A lone methionine sits among leucines and valines on a helical face of the target, the SPX domain of the Arabidopsis thaliana membrane protein At1g63010. The binder set against this face is a miniprotein of 81 residues with three helices.

Target sequence: VAFGKYLQRKQIEEWSGYYINYKLMKKKVKQYAEQIQGGSQHPRHVLKDFSRMLDTQIETTVLFMLEQQGLLSGRLAKLRESHDAILEQPDISRIFELREAYRDVGRDLLQLLKFVELNAIGLRKILKKFDKRFGYRFADYYVK

Starting binder: MSLEEREEKRREAFKELEDFLRELGFAEIAEGFKVFEELLRRRVAKGGKPPTREERREAARAFLNLADALARSAGRLSVLQ

Computed backbone of the complex, before any changes:
Amino acid sequence: VAFGKYLQRKQIEEWSGYYINYKLMKKKVKQYAEQIQGGSQHPRHVLKDFSRMLDTQIETTVLFMLEQQGLLSGRLAKLRESHDAILEQPDISRIFELREAYRDVGRDLLQLLKFVELNAIGLRKILKKFDKRFGYRFADYYVK
Amino acid sequence: MSLEEREEKRREAFKELEDFLRELGFAEIAEGFKVFEELLRRRVAKGGKPPTREERREAARAFLNLADALARSAGRLSVLQ
């Protein structure tokens, strides 16, 4: 109960569609276990289906992260240009504006890092739950 | 603008993020972002074809490695505020 609510409370609302859906994946692990126990599902099919579904969600999350990385990079490149221009004609007001812009990038970068952290925690918990329930070592496929 | 010029500008911009992080003492996080930049470069070189299953898992591994670097750097992240 605590982790699912923790994720929902801590995630960035505007980015809600890009997080790995921990609640859905946890529900799927339970459903697979019931299907195998009831004889309507084979473990090999569960592994294949689970991995396909998880890979799709991870791809969505990774592509969003790459997009945010590119936006931050572009902002920093423009700030470098502004810095070079200020060195040509120093102005204390523009120096303060530049420092504030770098601080804004730092804040947005921290936000992105929190996004990465929260998704990684969720992913590890999902993989651990799957492997423990079904006797697989699927998590090793994603770890060195 | 040619594909080569666009790629060079993108590479230069990503270097700015890498340098920013390294100057602040976050070399491991900078390396993590560099891995993601390399993954994007590979996909562009393929002409935008969908990633293979192995490529998607490679990206997931890079994602988890970045999170590990973040965990090792967590006490110093306040400098970003």

Every verdict on binding below, like every structure, comes from computation rather than measurement. Substitutions are always in the binder, and each variant is compared with the baseline, the best design up to that point.

For Phe33→Gln, the prediction is greatly impaired binding. In the starting binder, Phe33 on helix 2 lies against target Met65, Gln69, Leu109, Leu112 and Leu113. The variant cannot be placed reliably on the target, plausibly because a polar amide is costly to bury in so greasy a patch. Phe33 stays.

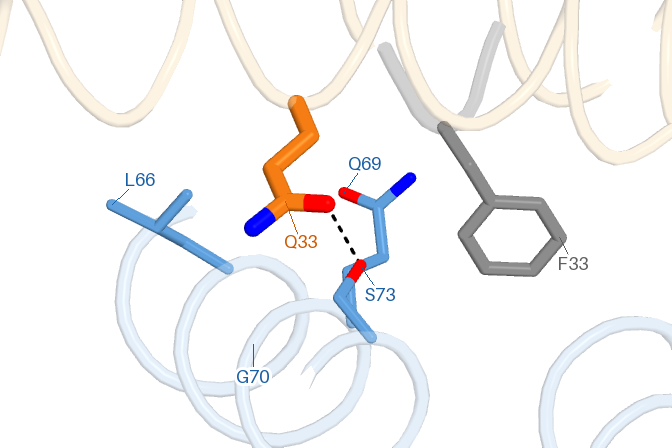
Phe33→Gln is shown near target Leu66, Gln69, Gly70 and Ser73, with the old binder laid onto the new pose, the old side chain gray, the new one orange and target residues blue. Throughout, dashed lines are the polar contacts of just the one model drawn; the text follows the consensus of the predictions, so the two can differ.

Leu21→Phe/Phe33→Ser is expected to bind far more loosely than the baseline. Both original residues touch target Leu109, and again no dependable arrangement emerges. A small polar residue at position 33 is the likely cause, although the added bulk on helix 1 may contribute. Neither substitution is kept.

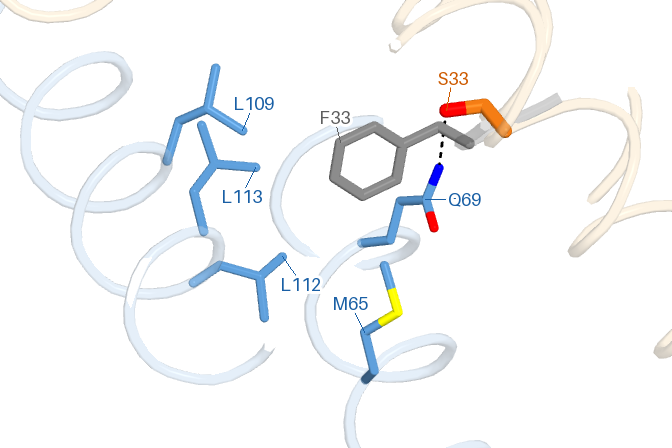
Phe33→Ser is shown with target Met65, Gln69, Leu109, Leu112 and Leu113.

With Asp19→Glu, the binder is predicted to hold the target more tightly. Asp19 on helix 1 has no lasting partner, whereas glutamate, one methylene longer, forms a salt bridge with target Arg80. The extra reach may help in this setting, even as binder Phe14 loses contact with target Gly70 and Ser73. This variant becomes the baseline.

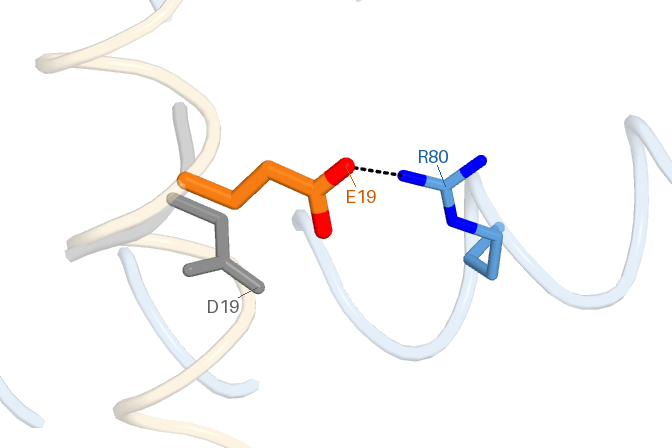
Asp19→Glu is shown beside target Arg80.

Introducing Glu16→Val leaves the modelled grip about the same. Valine gives up a salt bridge to target Arg80 but still rests on Leu76, Ala77 and Arg80, while binder Glu23 picks up a bridge to that arginine. Neighbouring acids on helix 1 may therefore cover for one another. The baseline is unchanged.

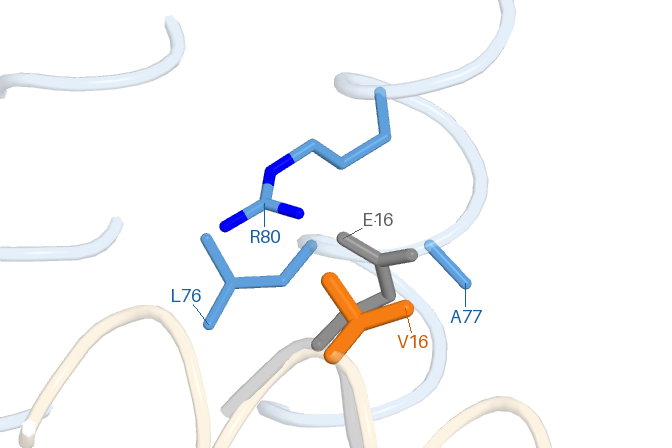
Glu16→Val is shown with target Leu76, Ala77 and Arg80.

The Phe36→Leu variant is computed to bind worse. On helix 2, the phenyl ring spans target Val62, Met65 and Leu66, but leucine reaches only the first two. Reduced coverage of this hydrophobic surface may matter here, though contacts along helix 1 also shift. Phe36 is retained.

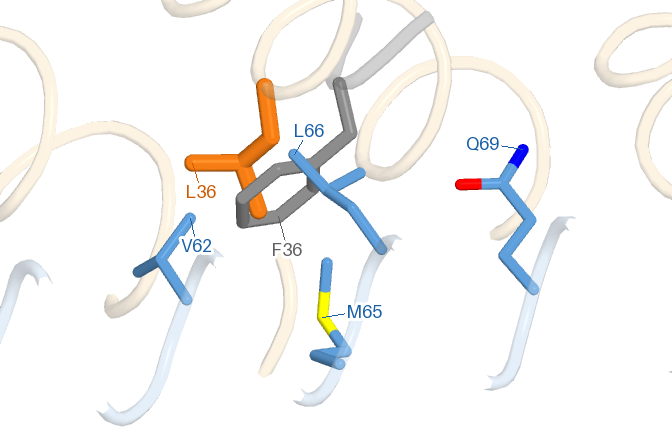
Phe36→Leu is shown with target Val62, Met65, Leu66 and Gln69.

A binder with Leu70→Ile is a stronger predicted partner than the baseline. This helix 3 residue keeps its contacts with target Leu113 and Glu117 and adds Val116. The two side chains are isomers, so the benefit probably lies in shape, with a branch nearer the backbone fitting this surface better. Ile70 joins Glu19 in the baseline.

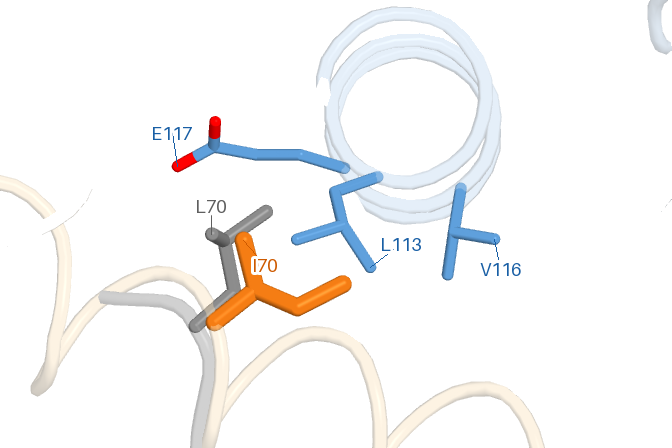
Leu70→Ile is shown with target Leu113, Val116 and Glu117.

For Ala60→Leu, the prediction is essentially unaltered binding. Either residue on helix 3 meets target Ile58 and Tyr142. The site seems to have room for a larger hydrophobic group without rewarding it, and alanine remains.

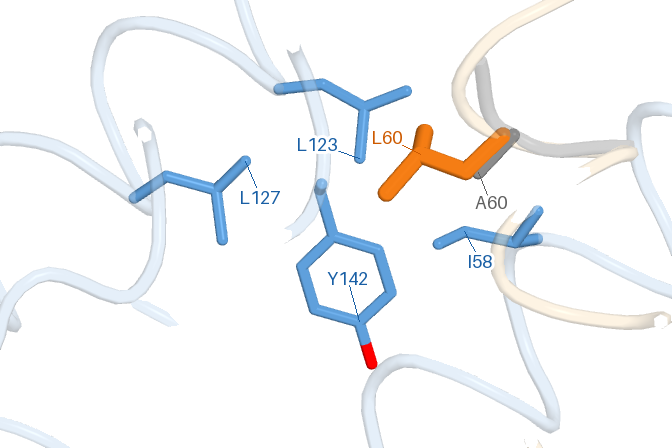
Ala60→Leu is shown with target Ile58, Leu123, Leu127 and Tyr142.

Glu16→Val/Phe33→Met is expected to be hard to distinguish from the baseline. Val16 again keeps the packing without the salt bridge. Met33 touches target Gln69 and makes a backbone hydrogen bond to it, but lacks the ring's contacts with target Met65, Leu112 and Leu113. The contacts do not explain this tolerance, although methionine, unlike glutamine or serine, preserves the nonpolar character of the position. The pair is not carried forward.

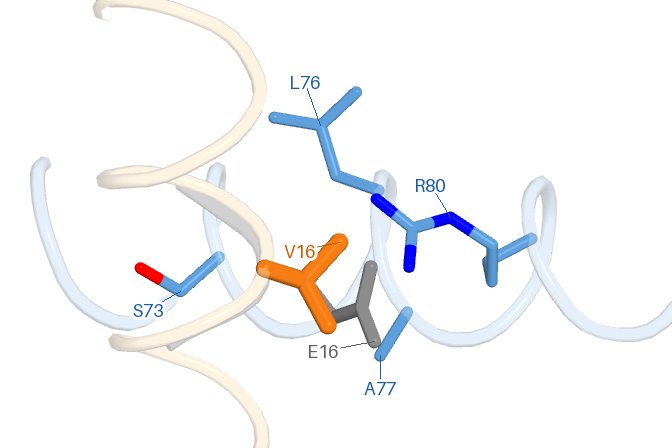
Glu16→Val, from the paired substitution, is shown with target Ser73, Leu76, Ala77 and Arg80.

With Glu16→Val alone, now alongside Ile70, the binder is predicted to hold the target much as the baseline does. Valine still lies against target Leu76, Ala77 and Arg80, which suggests that the charge at position 16 is dispensable. The baseline stands.

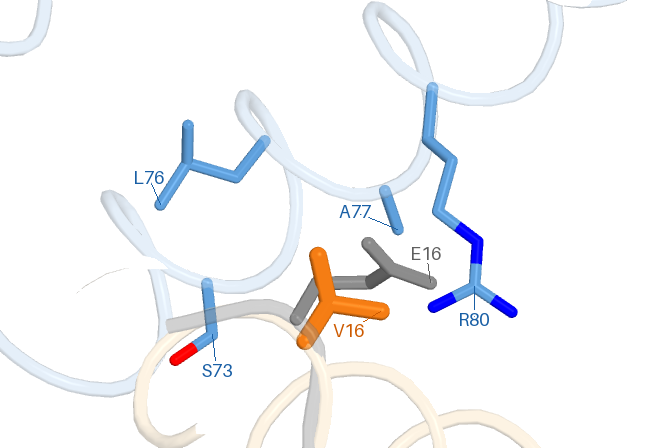
Glu16→Val is shown with target Ser73, Leu76, Ala77 and Arg80.

Grafting Phe36→Leu/Arg56→Val onto the baseline leaves its modelled grip little changed. Leu36 retains only target Met65, while Val56 on helix 3 adds target Ile58 to an existing contact with Asp55. These contacts do not establish why the earlier penalty for Leu36 is absent, and the baseline itself has changed since then. Neither is adopted.

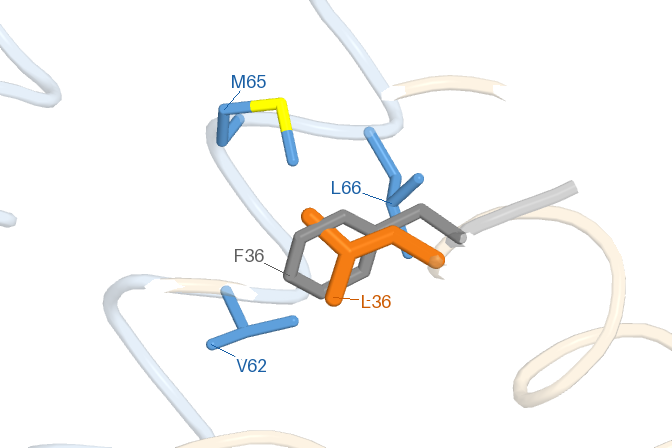
Phe36→Leu is shown with target Val62, Met65 and Leu66.

The Arg56→Val variant is computed to bind slightly worse. Valine again touches target Asp55 and Ile58, so that extra packing brings no net advantage on its own. Removing a positive charge beside an acidic part of the target may carry a small cost, and Arg56 stays.

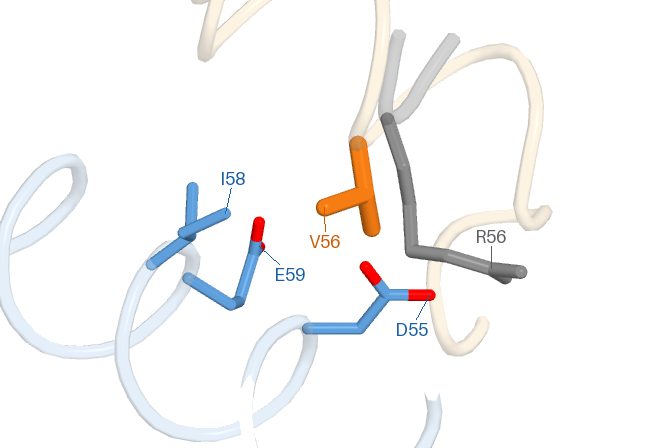
Arg56→Val is shown with target Asp55, Ile58 and Glu59.

A binder with Glu16→Ala/Val79→Ile is comparable to the baseline in predicted affinity. Alanine keeps target Leu76 and Ala77 but no longer reaches Arg80, against which binder Glu19 now packs. Position 79 on helix 3 makes no persistent contact with either side chain. The pair is set aside.

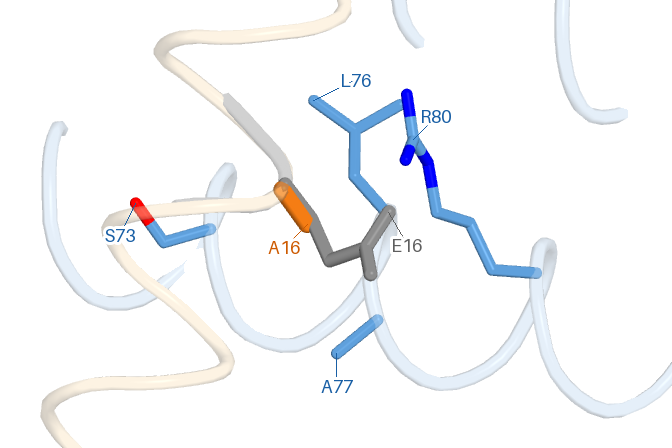
Glu16→Ala is shown with target Ser73, Leu76, Ala77 and Arg80.

For Asp68→Ala, the prediction is about the same binding. Helix 3 loses its salt bridge to target Arg124, and alanine finds no partner. The ion pair may barely repay the cost of taking water away from its charges. Asp68 remains.

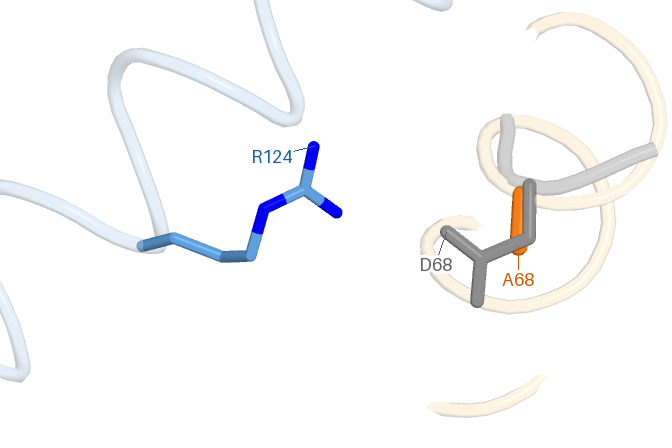
Asp68→Ala is shown beside target Arg124.

Glu16→Val/Leu40→Arg is expected to bind slightly more tightly than the baseline. Val16 packs as before. On helix 2, Leu40 has no stable contact, but the longer arginine lies against target Leu66, and binder Arg10 gains a hydrogen bond to that residue's backbone. Val16 alone is neutral on this same baseline, which points to Arg40, at least in its company. Both enter the baseline.

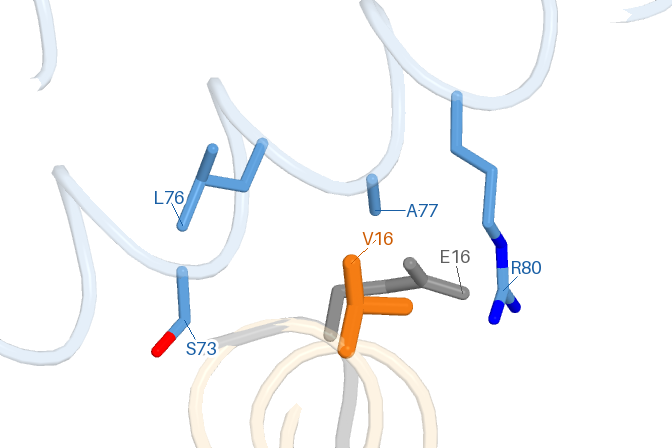
Glu16→Val, one of the two substitutions, is shown with target Ser73, Leu76, Ala77 and Arg80.

With Arg53→Lys/Arg56→Val, the binder is predicted to hold the target about as firmly as before. Position 53 on helix 3 exchanges a glancing contact with target Tyr141 for one with Asp55, and Val56 again adds target Ile58. Gains and losses elsewhere may balance out, and neither substitution is kept.

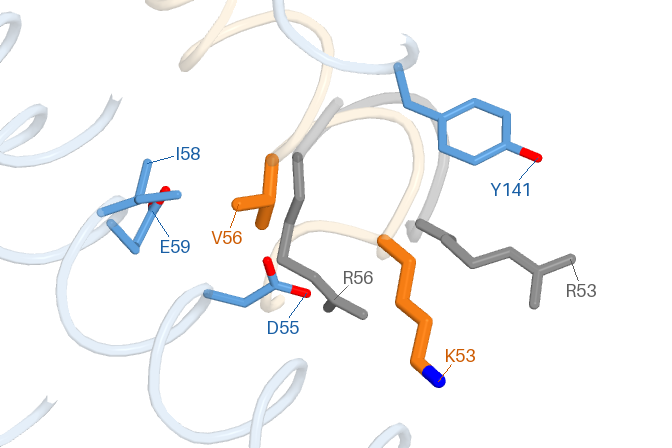
Arg56→Val and Arg53→Lys are shown with target Asp55, Ile58, Glu59 and Tyr141.

Introducing Ala71→Ser has little effect on the modelled grip. Alanine on helix 3 only grazes target Glu117, whereas serine forms a hydrogen bond with it. That bond may simply replace one with water. Ala71 stays.

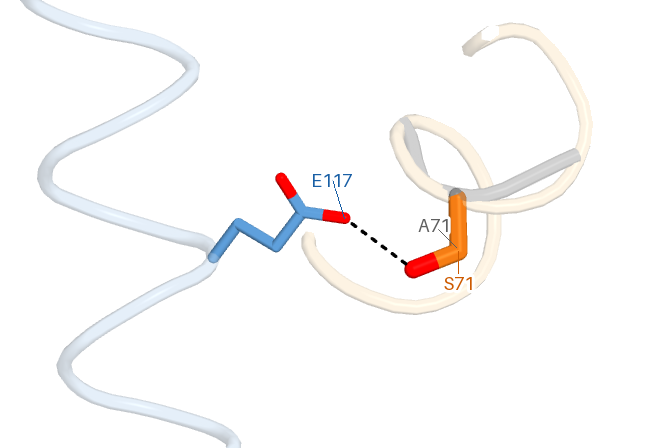
Ala71→Ser is shown beside target Glu117.

The Thr52→Ser/Gln81→Glu variant is computed to bind about as well as the baseline. Loop position 52 has no regular partner before or after, and the terminal residue rests on target Leu110 as either amide or acid. Both changes appear peripheral, and neither is adopted.

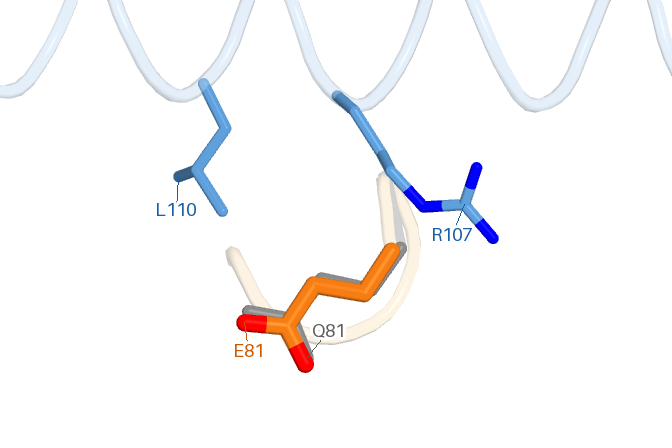
Gln81→Glu is shown with target Arg107 and Leu110.

A binder with Ala60→Ile roughly matches the baseline in predicted strength. Like alanine and leucine, isoleucine contacts target Ile58 and Tyr142. Nearby, binder Leu64 loses target Leu123 and Tyr142, so added bulk may merely redistribute the packing. Ala60 is retained.

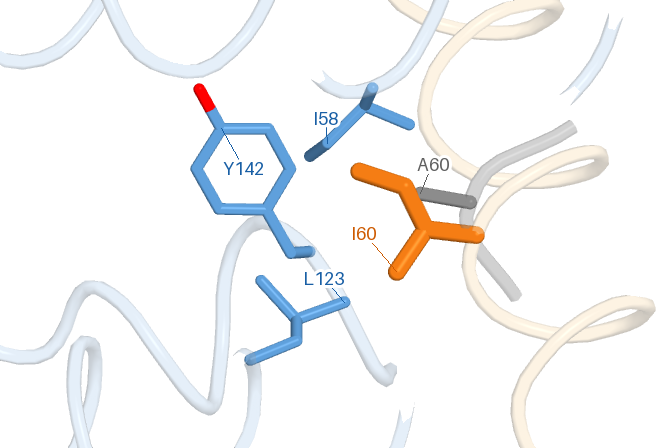
Ala60→Ile is shown with target Ile58, Leu123 and Tyr142.

For Glu19→Asp/Arg53→Pro, the prediction is little change in binding. Asp19 loses the salt bridge to target Arg80, and Pro53 gives up a faint contact with target Tyr141. Given the earlier gain from Glu19, the contacts do not explain this result. The proline may compensate, or the bridge may matter less in this background. The baseline is kept.

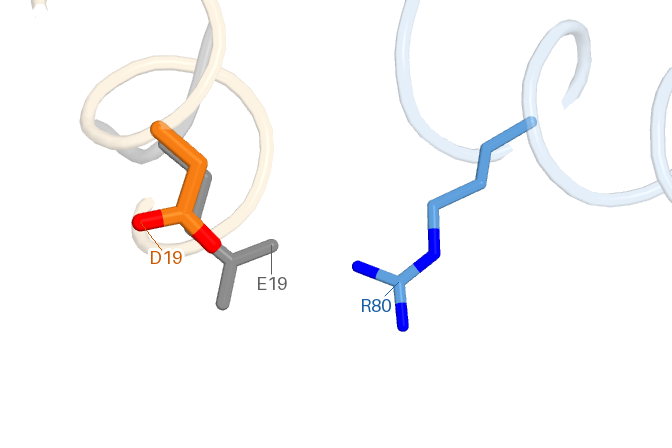
Glu19→Asp is shown beside target Arg80.

The best design overall carries Glu16→Val/Asp19→Glu/Leu40→Arg/Leu70→Ile. It is predicted to bind far better than the starting binder, and its interface is modelled with confidence.

Final binder: MSLEEREEKRREAFKVLEEFLRELGFAEIAEGFKVFEELRRRRVAKGGKPPTREERREAARAFLNLADAIARSAGRLSVLQ

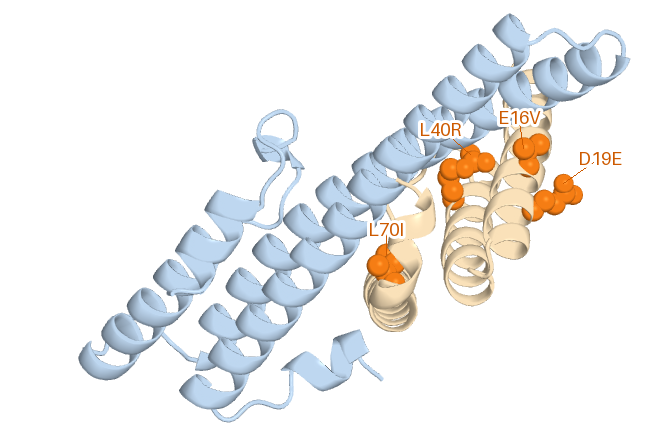
The final complex is shown with the target pale blue, the binder pale orange and the side chains that differ from the start as orange spheres.

The predictions favor a binder that covers the target's hydrophobic face, around Met65 and Leu113, with well-fitted nonpolar side chains. Binder position 33 is the most sensitive of those varied: phenylalanine suits it, methionine is tolerated in the one pairing tried, and glutamine and probably serine should be avoided. Phenylalanine is the safer choice at 36, and isoleucine is preferred to leucine at 70. Binder Phe20, Phe63, Leu64 and Leu80 also pack broadly in the model, although no variant tests them.

Around this core, the predictions favor side chains with reach: glutamate at 19 toward target Arg80, though its benefit may depend on context, and, more modestly, arginine at 40, alongside Val16, and at 56. Extra bulk at 60 and a hydrogen bond from 71 bring no computed gain, and the salt bridges from 16 and 68 can each be lost at little predicted cost.